The target is a phosphatase from Hahella, or possibly one domain of it. Its site here was a mostly helical surface with aromatic and charged side chains, bordered by a loop.

Target sequence: MIELLQGDITQLDVDAIVCPAHKYLSKGRGLSAIIHDKAGPDLDKACQELSDQCPAGQAVITPGFDLPCRFIIHTVTPLWTGGDQWGGSTLSVLGDCFKNSLAIAEQNNFRSIAFPALGTGASKTPHSIVAHEALEILQPAAERFERLTICLHSAVELEEWEKVYRKFYGE

Starting minibinder: RARRNREVYRELRRLFPGVPPLVLMLYIDVADGDASDASVREYAGQLARLRRDPRFRAIPARYGM

Structure prediction before any mutation:
């Protein structure tokens, strides 16, 4: 069963946490900056040693370094490209972030993984839309993990995700 | 209710790829009695346009909404 949790994702003792990233995997803003700061400078070095750009929707893995998690899965969230047609390539690419992060976790036989609300930062996608896209992908996958968590920063965000869960996945 | 909501949202997304997903979710919120007055006012025009579309007209009866 998928877990919805309010907390600090950087403190979770899980096999992997998922980090929103830019195409160069450089330290960005928001959650990415917090993860890089807490993981320490060896994360920055590992990301610089990756020679290729990571396209939006794709994911790569590094060690967790100074974090309690074993690994960090970096996924490049889409940038808002204009227009109001959110059913287009932006939401599809956001879905790919979740799918490709899961694929890496399964390939590595991870038993636990935690996701943040990917897409709510730079793309400014509403939490209700992100929650539905995430749950469509993660809820079916949850039985393949001992722990699959969506970790939200605030109680307001958790309440929004719980509402979407009840509306579409509740009994 | 939840299974119906998944099914209707998926169908609305397929029929109306040009309508913002937030508007499609708002329709479901209205049908469930969960929509805020502010949200309904903000998107009233888009909701009205959705409801007038011939492809939409079968949706309330099909899903009991």
């Amino acid at each position: 069963m998928i877990e919805l949790l309010q907390g600090d994702i950087t403190q979770l003792d899980v096999d992997a946490i998922v980090c929103p990233a830019h195409k160069y995997l450089s330290k960005g803003r928001g959650l990415s900056a917090i993860i890089h700061d807490k993981a320490g400078p060896d994360l920055d070095k590992a990301c610089q040693e990756l020679s290729d750009q990571c396209p939006a929707g794709q994911a790569v893995i590094t060690p967790g370094f100074d974090l309690p998690c074993r690994f960090i899965i970096h996924t490049v969230t889409p940038l808002w490209t204009g227009g109001d047609q959110w059913g287009g390539s932006t939401l599809s690419v956001l879905g790919d972030c979740f799918k490709n992060s899961l694929a890496i976790a399964e390939q590595n036989n991870f038993r636990s993984i935690a996701f943040p609300a990917l897409g709510t930062g730079a793309s400014k996608t509403p939490h209700s839309i992100v929650a539905h896209e995430a749950l469509e992908i993660l809820q079916p996958a949850a039985e393949r993990f001992e722990r699959l968590t969506i970790c939200l920063h605030s109680a307001v965000e958790l309440e929004e995700w719980e509402k979407v869960y009840r509306k579409f996945y509740g009994e | 209710r939840a299974r119906r909501n998944r099914e209707v949202y998926r169908e609305l997304r397929r029929l109306f790829p040009g309508v913002p997903p937030l508007v499609l979710m708002l329709y479901i919120d209205v049908a469930d009695g969960d929509a805020s007055d502010a949200s309904v006012r903000e998107y009233a025009g888009q909701l009205a346009r959705l409801r007038r579309d011939p492809r939409f007209r079968a949706i309330p009866a099909r899903y009991g909404m």

Mutations always refer to the 65-residue binder, and every residue numbered 80 or higher belongs to the target. Initially, the binder's first two helices lay against I129, H132 and F168, with salt bridges to E133, E136 and K167. All structures and outcomes here were computed, and none was checked by experiment. Each trial modified the reference, meaning the best design up to that point.

## Trial 1: Y9F, D29S, A61E

Y9 in helix 1 packed against H132 and F168, D29 in helix 2 formed a salt bridge with K167, and A61 in helix 4 had no steady target contact. The combination was predicted to be neutral, so the reference stayed. F9 kept the same packing, S29 hydrogen-bonded to K167, and E61 stayed off the interface. D32 also lost its bridge to K167, suggesting that this lysine did not need every acidic partner.

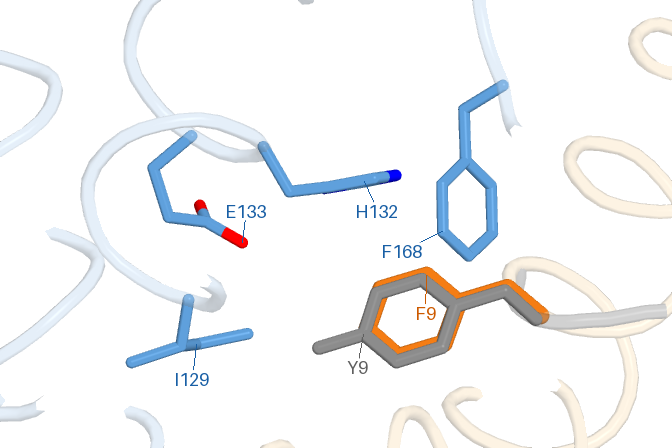
Y9F near H132 and F168, with the old side chain in gray, the new one in orange and target residues in blue. The close-ups each come from a single predicted structure, whose polar contacts are dashed; some don't hold up in repeat predictions, and the text doesn't count them.

## Trial 2: N5Y, D32S

N5 in helix 1 hydrogen-bonded to the K167 backbone and touched F168, while D32 paired with the K167 side chain. The calculation strongly disfavored this variant and could not place it reliably. Since the D32 bridge had seemed dispensable, the bulky tyrosine was a plausible culprit, though it was not tested alone.

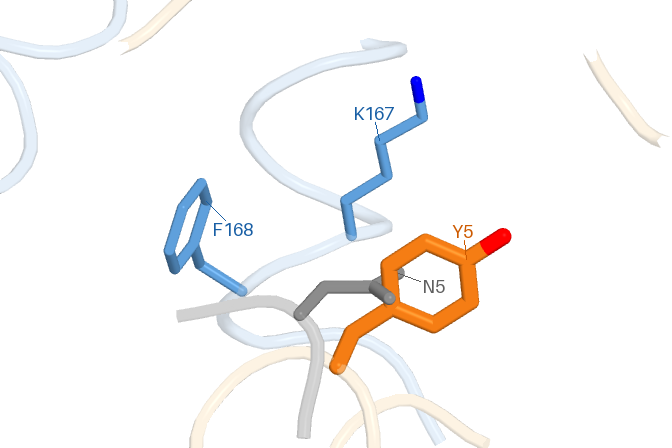
N5Y beside target K167 and F168.

## Trial 3: M25G, I28T

In helix 2, M25 lay against S128, I129, H132 and F168, and I28 touched F168. The variant ranked far worse, with no dependable binding mode. Both mutations removed hydrophobic surface, and glycine may also have loosened the helix.

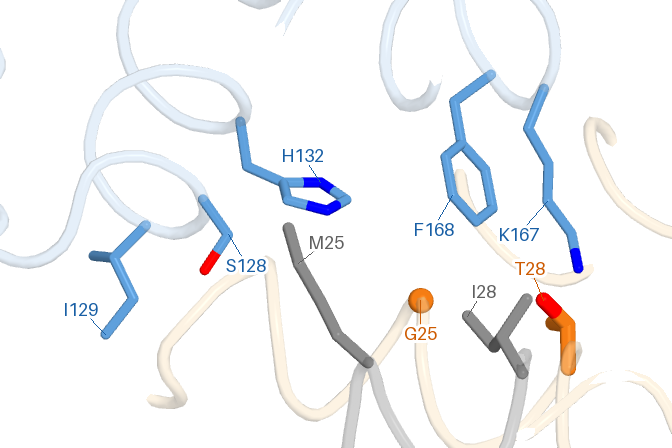
M25G and I28T facing S128, I129, H132, K167 and F168.

## Trial 4: Y9P, R13L

Y9 rested on H132 and F168, and R13, a turn further along, formed a salt bridge with E133. Replacing both was computed to be highly unfavorable, leaving the pose uncertain. Proline probably distorted helix 1, and leucine could not supply the charge pair.

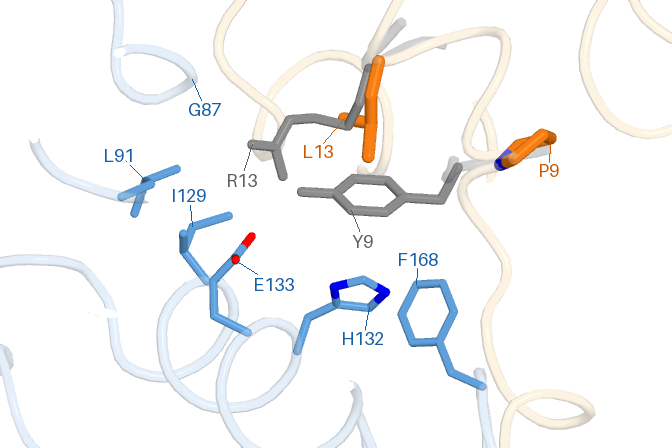
Y9P and R13L near H132, E133 and F168, overlaid on the earlier design's pose.

## Trial 5: R6Q, L22R

R6 hydrogen-bonded to the F168 backbone and packed on F168 and Y169, while L22 in helix 2 touched I129. This variant was expected to be a weaker binder, and its placement was unreliable. Glutamine may have lacked arginine's reach, or a positive charge may have suited position 22 poorly.

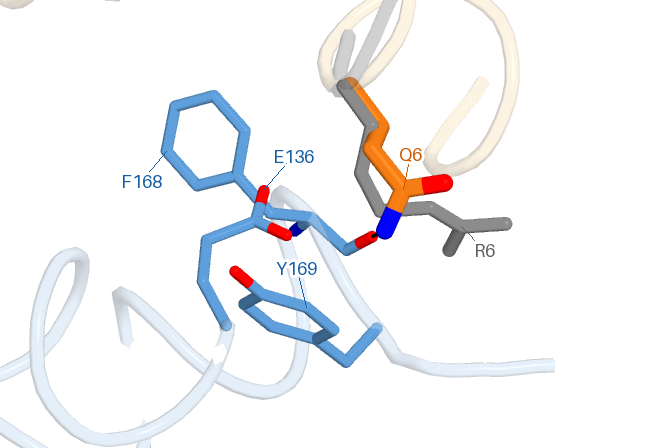
R6Q near target E136, F168 and Y169.

## Trial 6: Y9H, I28R

Y9 and I28 both touched F168, with Y9 also meeting H132. The pair was predicted to be strongly deleterious, and no trustworthy complex emerged. More polar side chains probably covered F168 poorly, and R28 may have been repelled by K167.

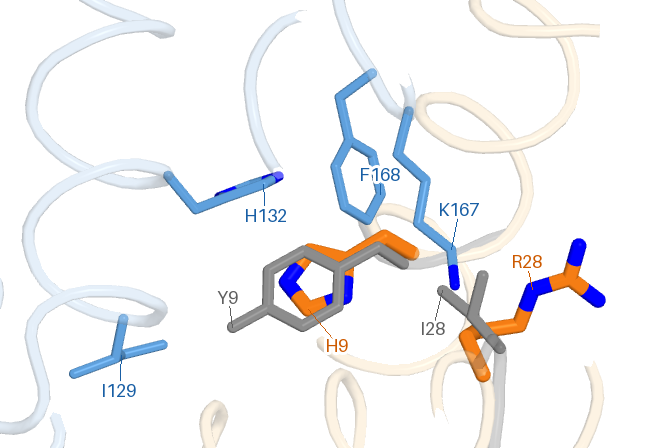
Y9H and I28R around H132, K167 and F168.

## Trial 7: A2I, D32K

A2 sat against F168, Y169 and G170, and D32 paired with K167. The result ranked far below the reference and lacked a credible pose. Isoleucine may have crowded a space suited to alanine, while lysine would have turned attraction to K167 into repulsion.

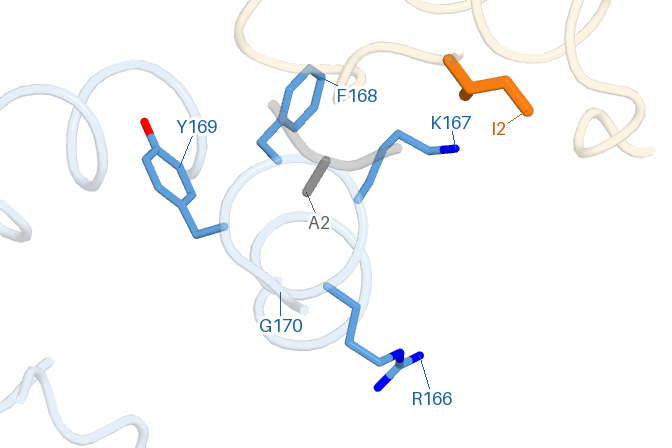
A2I near F168, Y169 and G170, superimposed on the earlier design's pose.

## Trial 8: Y9L, D32F

These mutations replaced the ring lying on H132 and F168 and an aspartate bridging to K167. The calculation heavily disfavored them and did not settle on a pose. Leucine preserved hydrophobic character, whereas phenylalanine was a drastic change at a polar position, but their effects could not be separated.

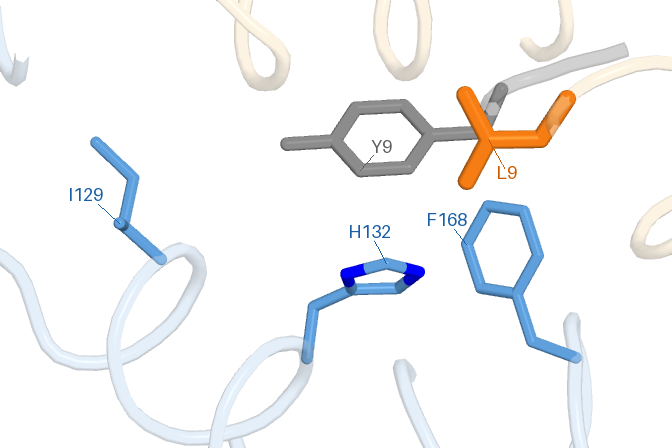
Y9L beside I129, H132 and F168.

## Trial 9: L22K, I28A

L22 touched I129, and I28 touched F168. A much weaker binder was expected from this pair, and its position on the target was unresolved. Alanine likely left F168 less covered, and position 22 again carried a positive charge, so either could have contributed.

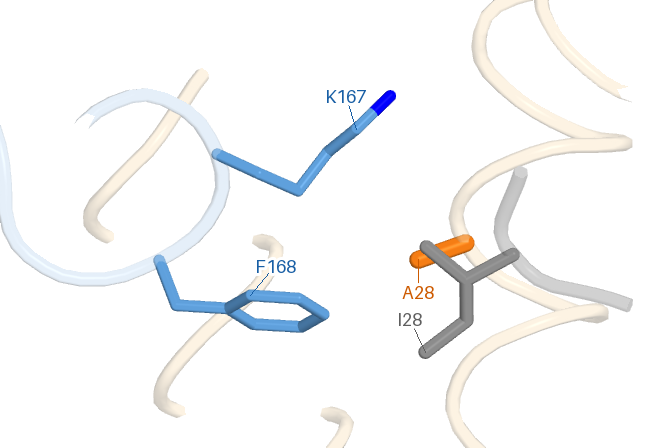
I28A next to K167 and F168.

## Trial 10: V19T, L24A

Neither V19, in the loop after helix 1, nor L24, in helix 2, had a steady target contact. The variant was favored by the calculation and became the reference. A24 now packed against W86 in the target's loop, and T19 grazed Q85 and W86. Y9 and L12 also gained contact with W86, including a hydrogen bond from Y9, while M25 lost S128. The smaller alanine may have made room for the tryptophan, although threonine could share the credit.

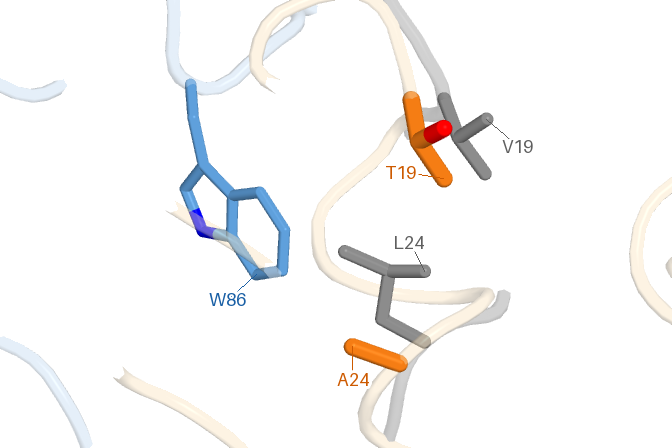
V19T and L24A around target W86.

## Trial 11: Y9L, L22E

Y9 now hydrogen-bonded to W86 and packed on W86, H132 and F168, while L22 still touched I129. This pair ranked better and was carried forward. L9 kept those packing partners and made a backbone hydrogen bond to W86, and E22 still touched I129. R13 gained a hydrogen bond to the W86 backbone and contact with G87, and P21 reached W80. The L12–W86, R13–E136 and M25–H132 contacts disappeared.

A slimmer residue at 9 may have let the target loop settle closer. Y9L had also appeared in trial 8, so its effect apparently depended on the accompanying mutation or the remodelled surroundings.

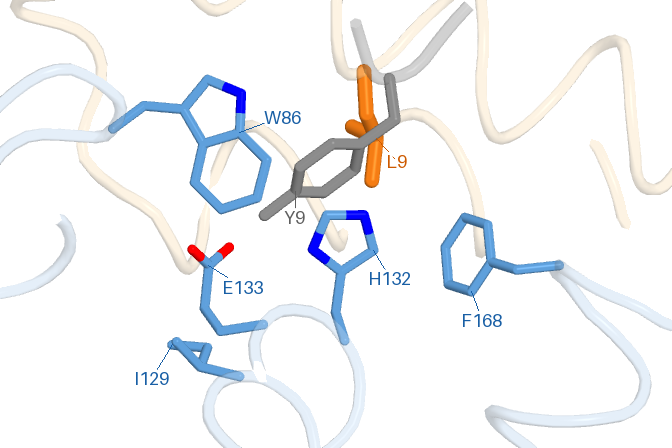
Y9L among W86, H132 and F168.

## Trial 12: A2D, R13E, P17I

A2 touched F168 and Y169. R13 bridged to E133, hydrogen-bonded to W86 and packed on W86 and G87, while loop residue P17 made backbone hydrogen bonds with that same pair. Changing all three was computed to be very unfavorable, with no reliable docking. E13 probably repelled E133, though a charge at 2 or a reshaped loop could also have hurt.

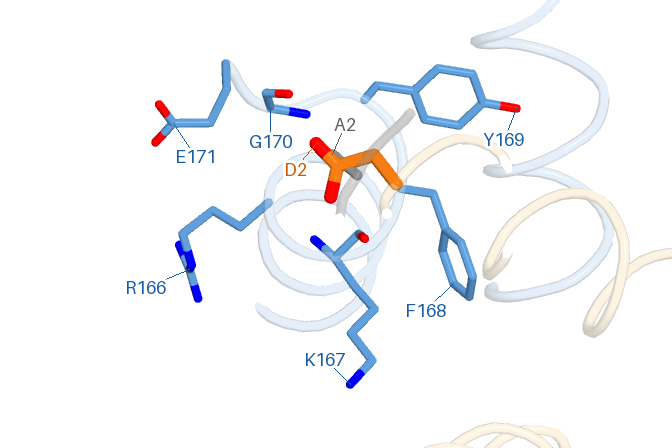
A2D near target K167, F168, Y169 and G170.

## Trial 13: L12R, G18A

L12 in helix 1 only brushed W86, and loop residue G18 only brushed Q85. The mutations were predicted to be severely deleterious, and the pose became uncertain. Such faint contacts did not explain this, although L12 may have supported the binder's own fold.

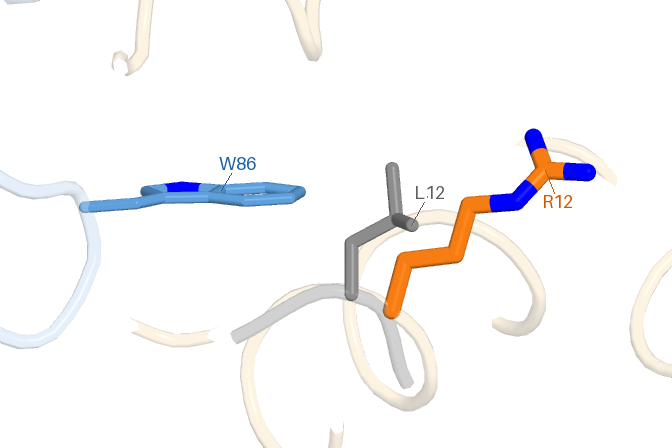
L12R beside target W86.

## Trial 14: T19V, A24L

These mutations reversed trial 10 in the current reference, where T19 formed a backbone hydrogen bond with W86 and A24 packed against it. The reversal ranked far worse. L24 still touched W86, but V19 merely grazed Q85 and W86. L9 and R13 lost their hydrogen bonds to W86, and R13 lost G87. The T19/A24 pair therefore seemed to position the tryptophan for several neighbors at once.

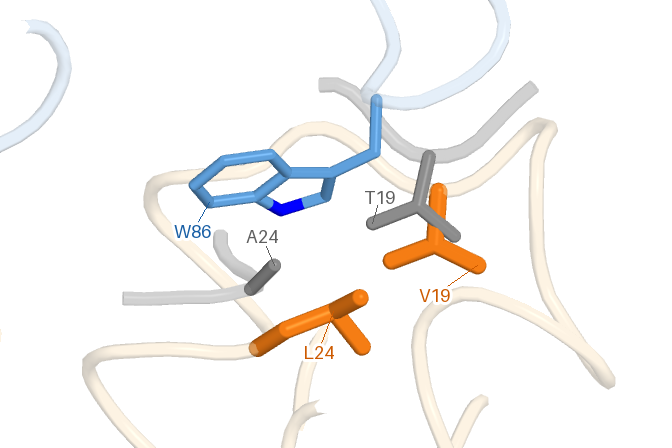
T19V and A24L around target W86.

## Trial 15: L15K, G18R, V30I

L15 in helix 1 and V30 in helix 2 had no steady target contacts, and G18 lay just within reach of Q85. The variant was expected to be a stronger binder and replaced the reference. R18 packed against Q85, while K15 and I30 stayed away from the target. The long arginine plausibly extended the interface, but the other mutations might have helped through the fold.

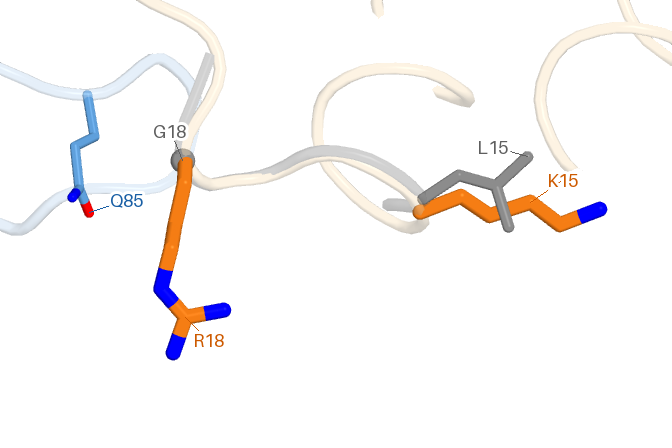
G18R and L15K, with target Q85.

## Trial 16: L9Y, R18G, T19V

L9 packed on W86, H132 and F168, R18 touched Q85, and both L9 and T19 made backbone hydrogen bonds with W86. Restoring the starting residues was strongly disfavored by the calculation. Y9 kept the packing without the hydrogen bond, G18 lost steady contact, and V19 only skimmed W86. The R13–W86 and P17–G87 hydrogen bonds and the P21–D84 contact also went, although A2 gained G170. A24 alone was apparently not enough to hold the target loop.

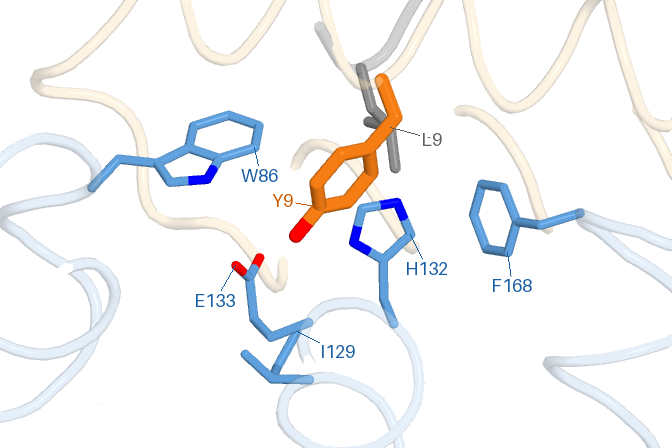
L9Y among W86, H132 and F168.

## Trial 17: L9M, D34Q

L9 contacted W86, H132 and F168, and D34, in the loop after helix 2, formed a salt bridge with K167. The pair was computed to be favorable and became the reference. M9 preserved the packing and the backbone hydrogen bond to W86. Q34 had no steady contact, and D32 lost its bridge too, while M25 gained packing on K167. Flexible methionine may have fitted the aromatic surroundings better, though the contacts did not reveal which mutation helped.

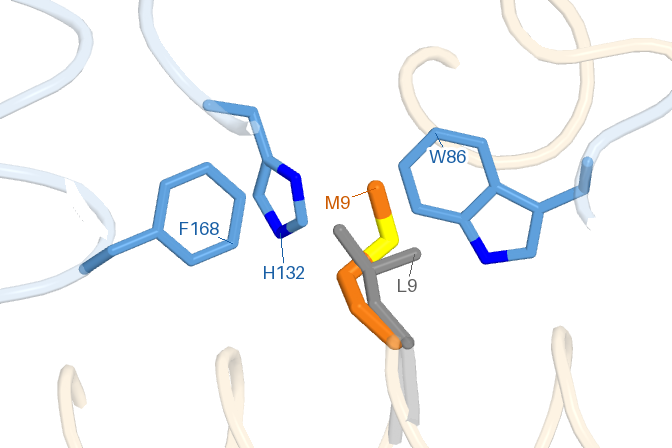
L9M between W86, H132 and F168.

## Trial 18: A2E, L12G

A2 nestled against F168, Y169 and G170, and L12 lightly touched W86. This variant ranked much worse and could not be placed with confidence. Glutamate may have been too large for position 2, and glycine may have destabilized helix 1.

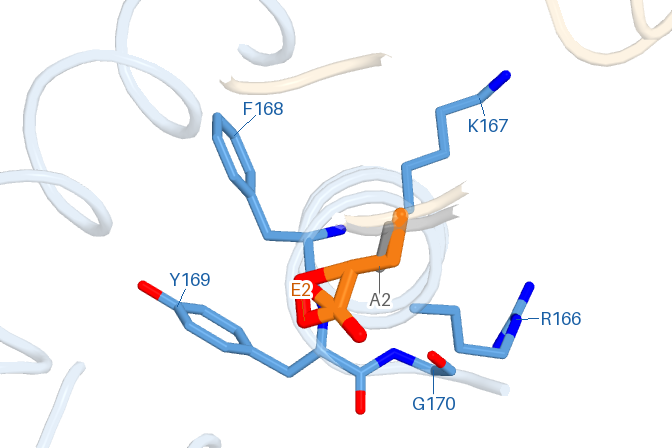
A2E near F168, Y169 and G170.

## Trial 19: M9Y, A24L, P60A

M9 hydrogen-bonded to W86 and packed on W86, H132 and F168, A24 touched W86, and P60 in helix 4 had no steady target contact. The combination was predicted to be highly deleterious. Y9 kept only H132 and F168, and neither L24 nor A60 made steady contact. R13 lost W86, and P17 lost its hydrogen bond to G87. The bulkier residues at 9 and 24 probably displaced the tryptophan, even with T19 present.

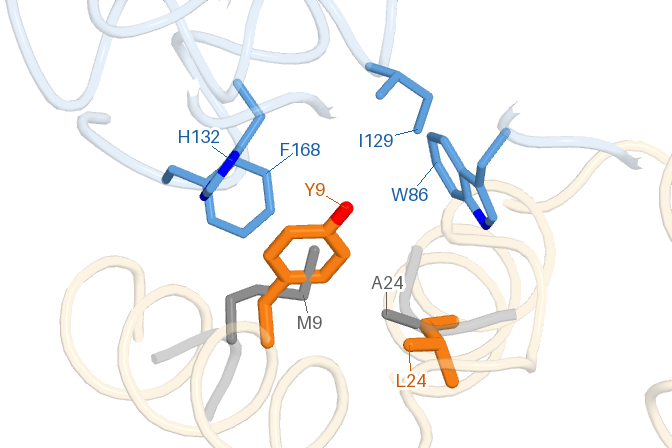
M9Y and A24L near W86, H132 and F168.

## The final design

The best design came from trial 17 and carried Y9M, L15K, G18R, V19T, L22E, L24A, V30I and D34Q. It ranked far better than the start and had a confidently predicted interface.

Final sequence: RARRNREVMRELRRKFPRTPPEVAMLYIDIADGQASDASVREYAGQLARLRRDPRFRAIPARYGM

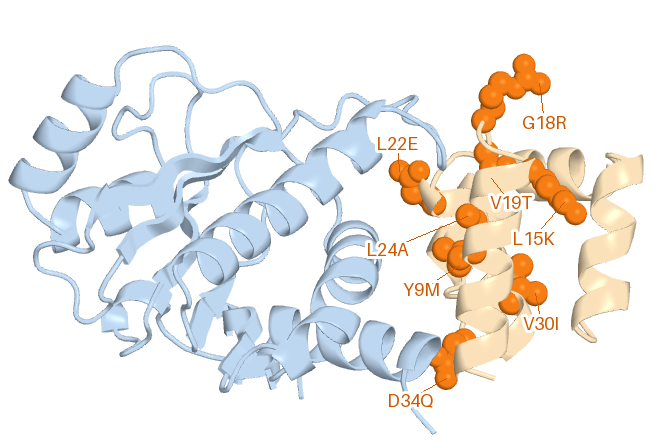
The final complex, with the target in pale blue, the binder in pale orange and side chains differing from the start as orange spheres.

The predictions favored a binder that gripped the W86 loop while still covering I129, H132 and F168. That meant a nonaromatic hydrophobic side chain at 9, methionine or leucine, together with small A24 and T19. P17 and T19 supplied backbone hydrogen bonds to the loop, R18 touched Q85, and P21 packed between the loop and I129.

Elsewhere, the favored designs kept small A2, hydrogen-bonding N5 and R6 at the K167–F168 backbone, and hydrophobic M25 and I28. R10 and R13 complemented E136 and E133, while D29 paired with K167, whose bridges to positions 32 and 34 appeared dispensable.

The predictions argued against restoring bulk at 9 and 24, enlarging A2, replacing L12 or R13, shrinking M25 or I28, putting positive charges at 22, 28 or 32, and introducing glycine or proline into the helices. Because every trial combined mutations, these preferences are better supported in combination than one residue at a time.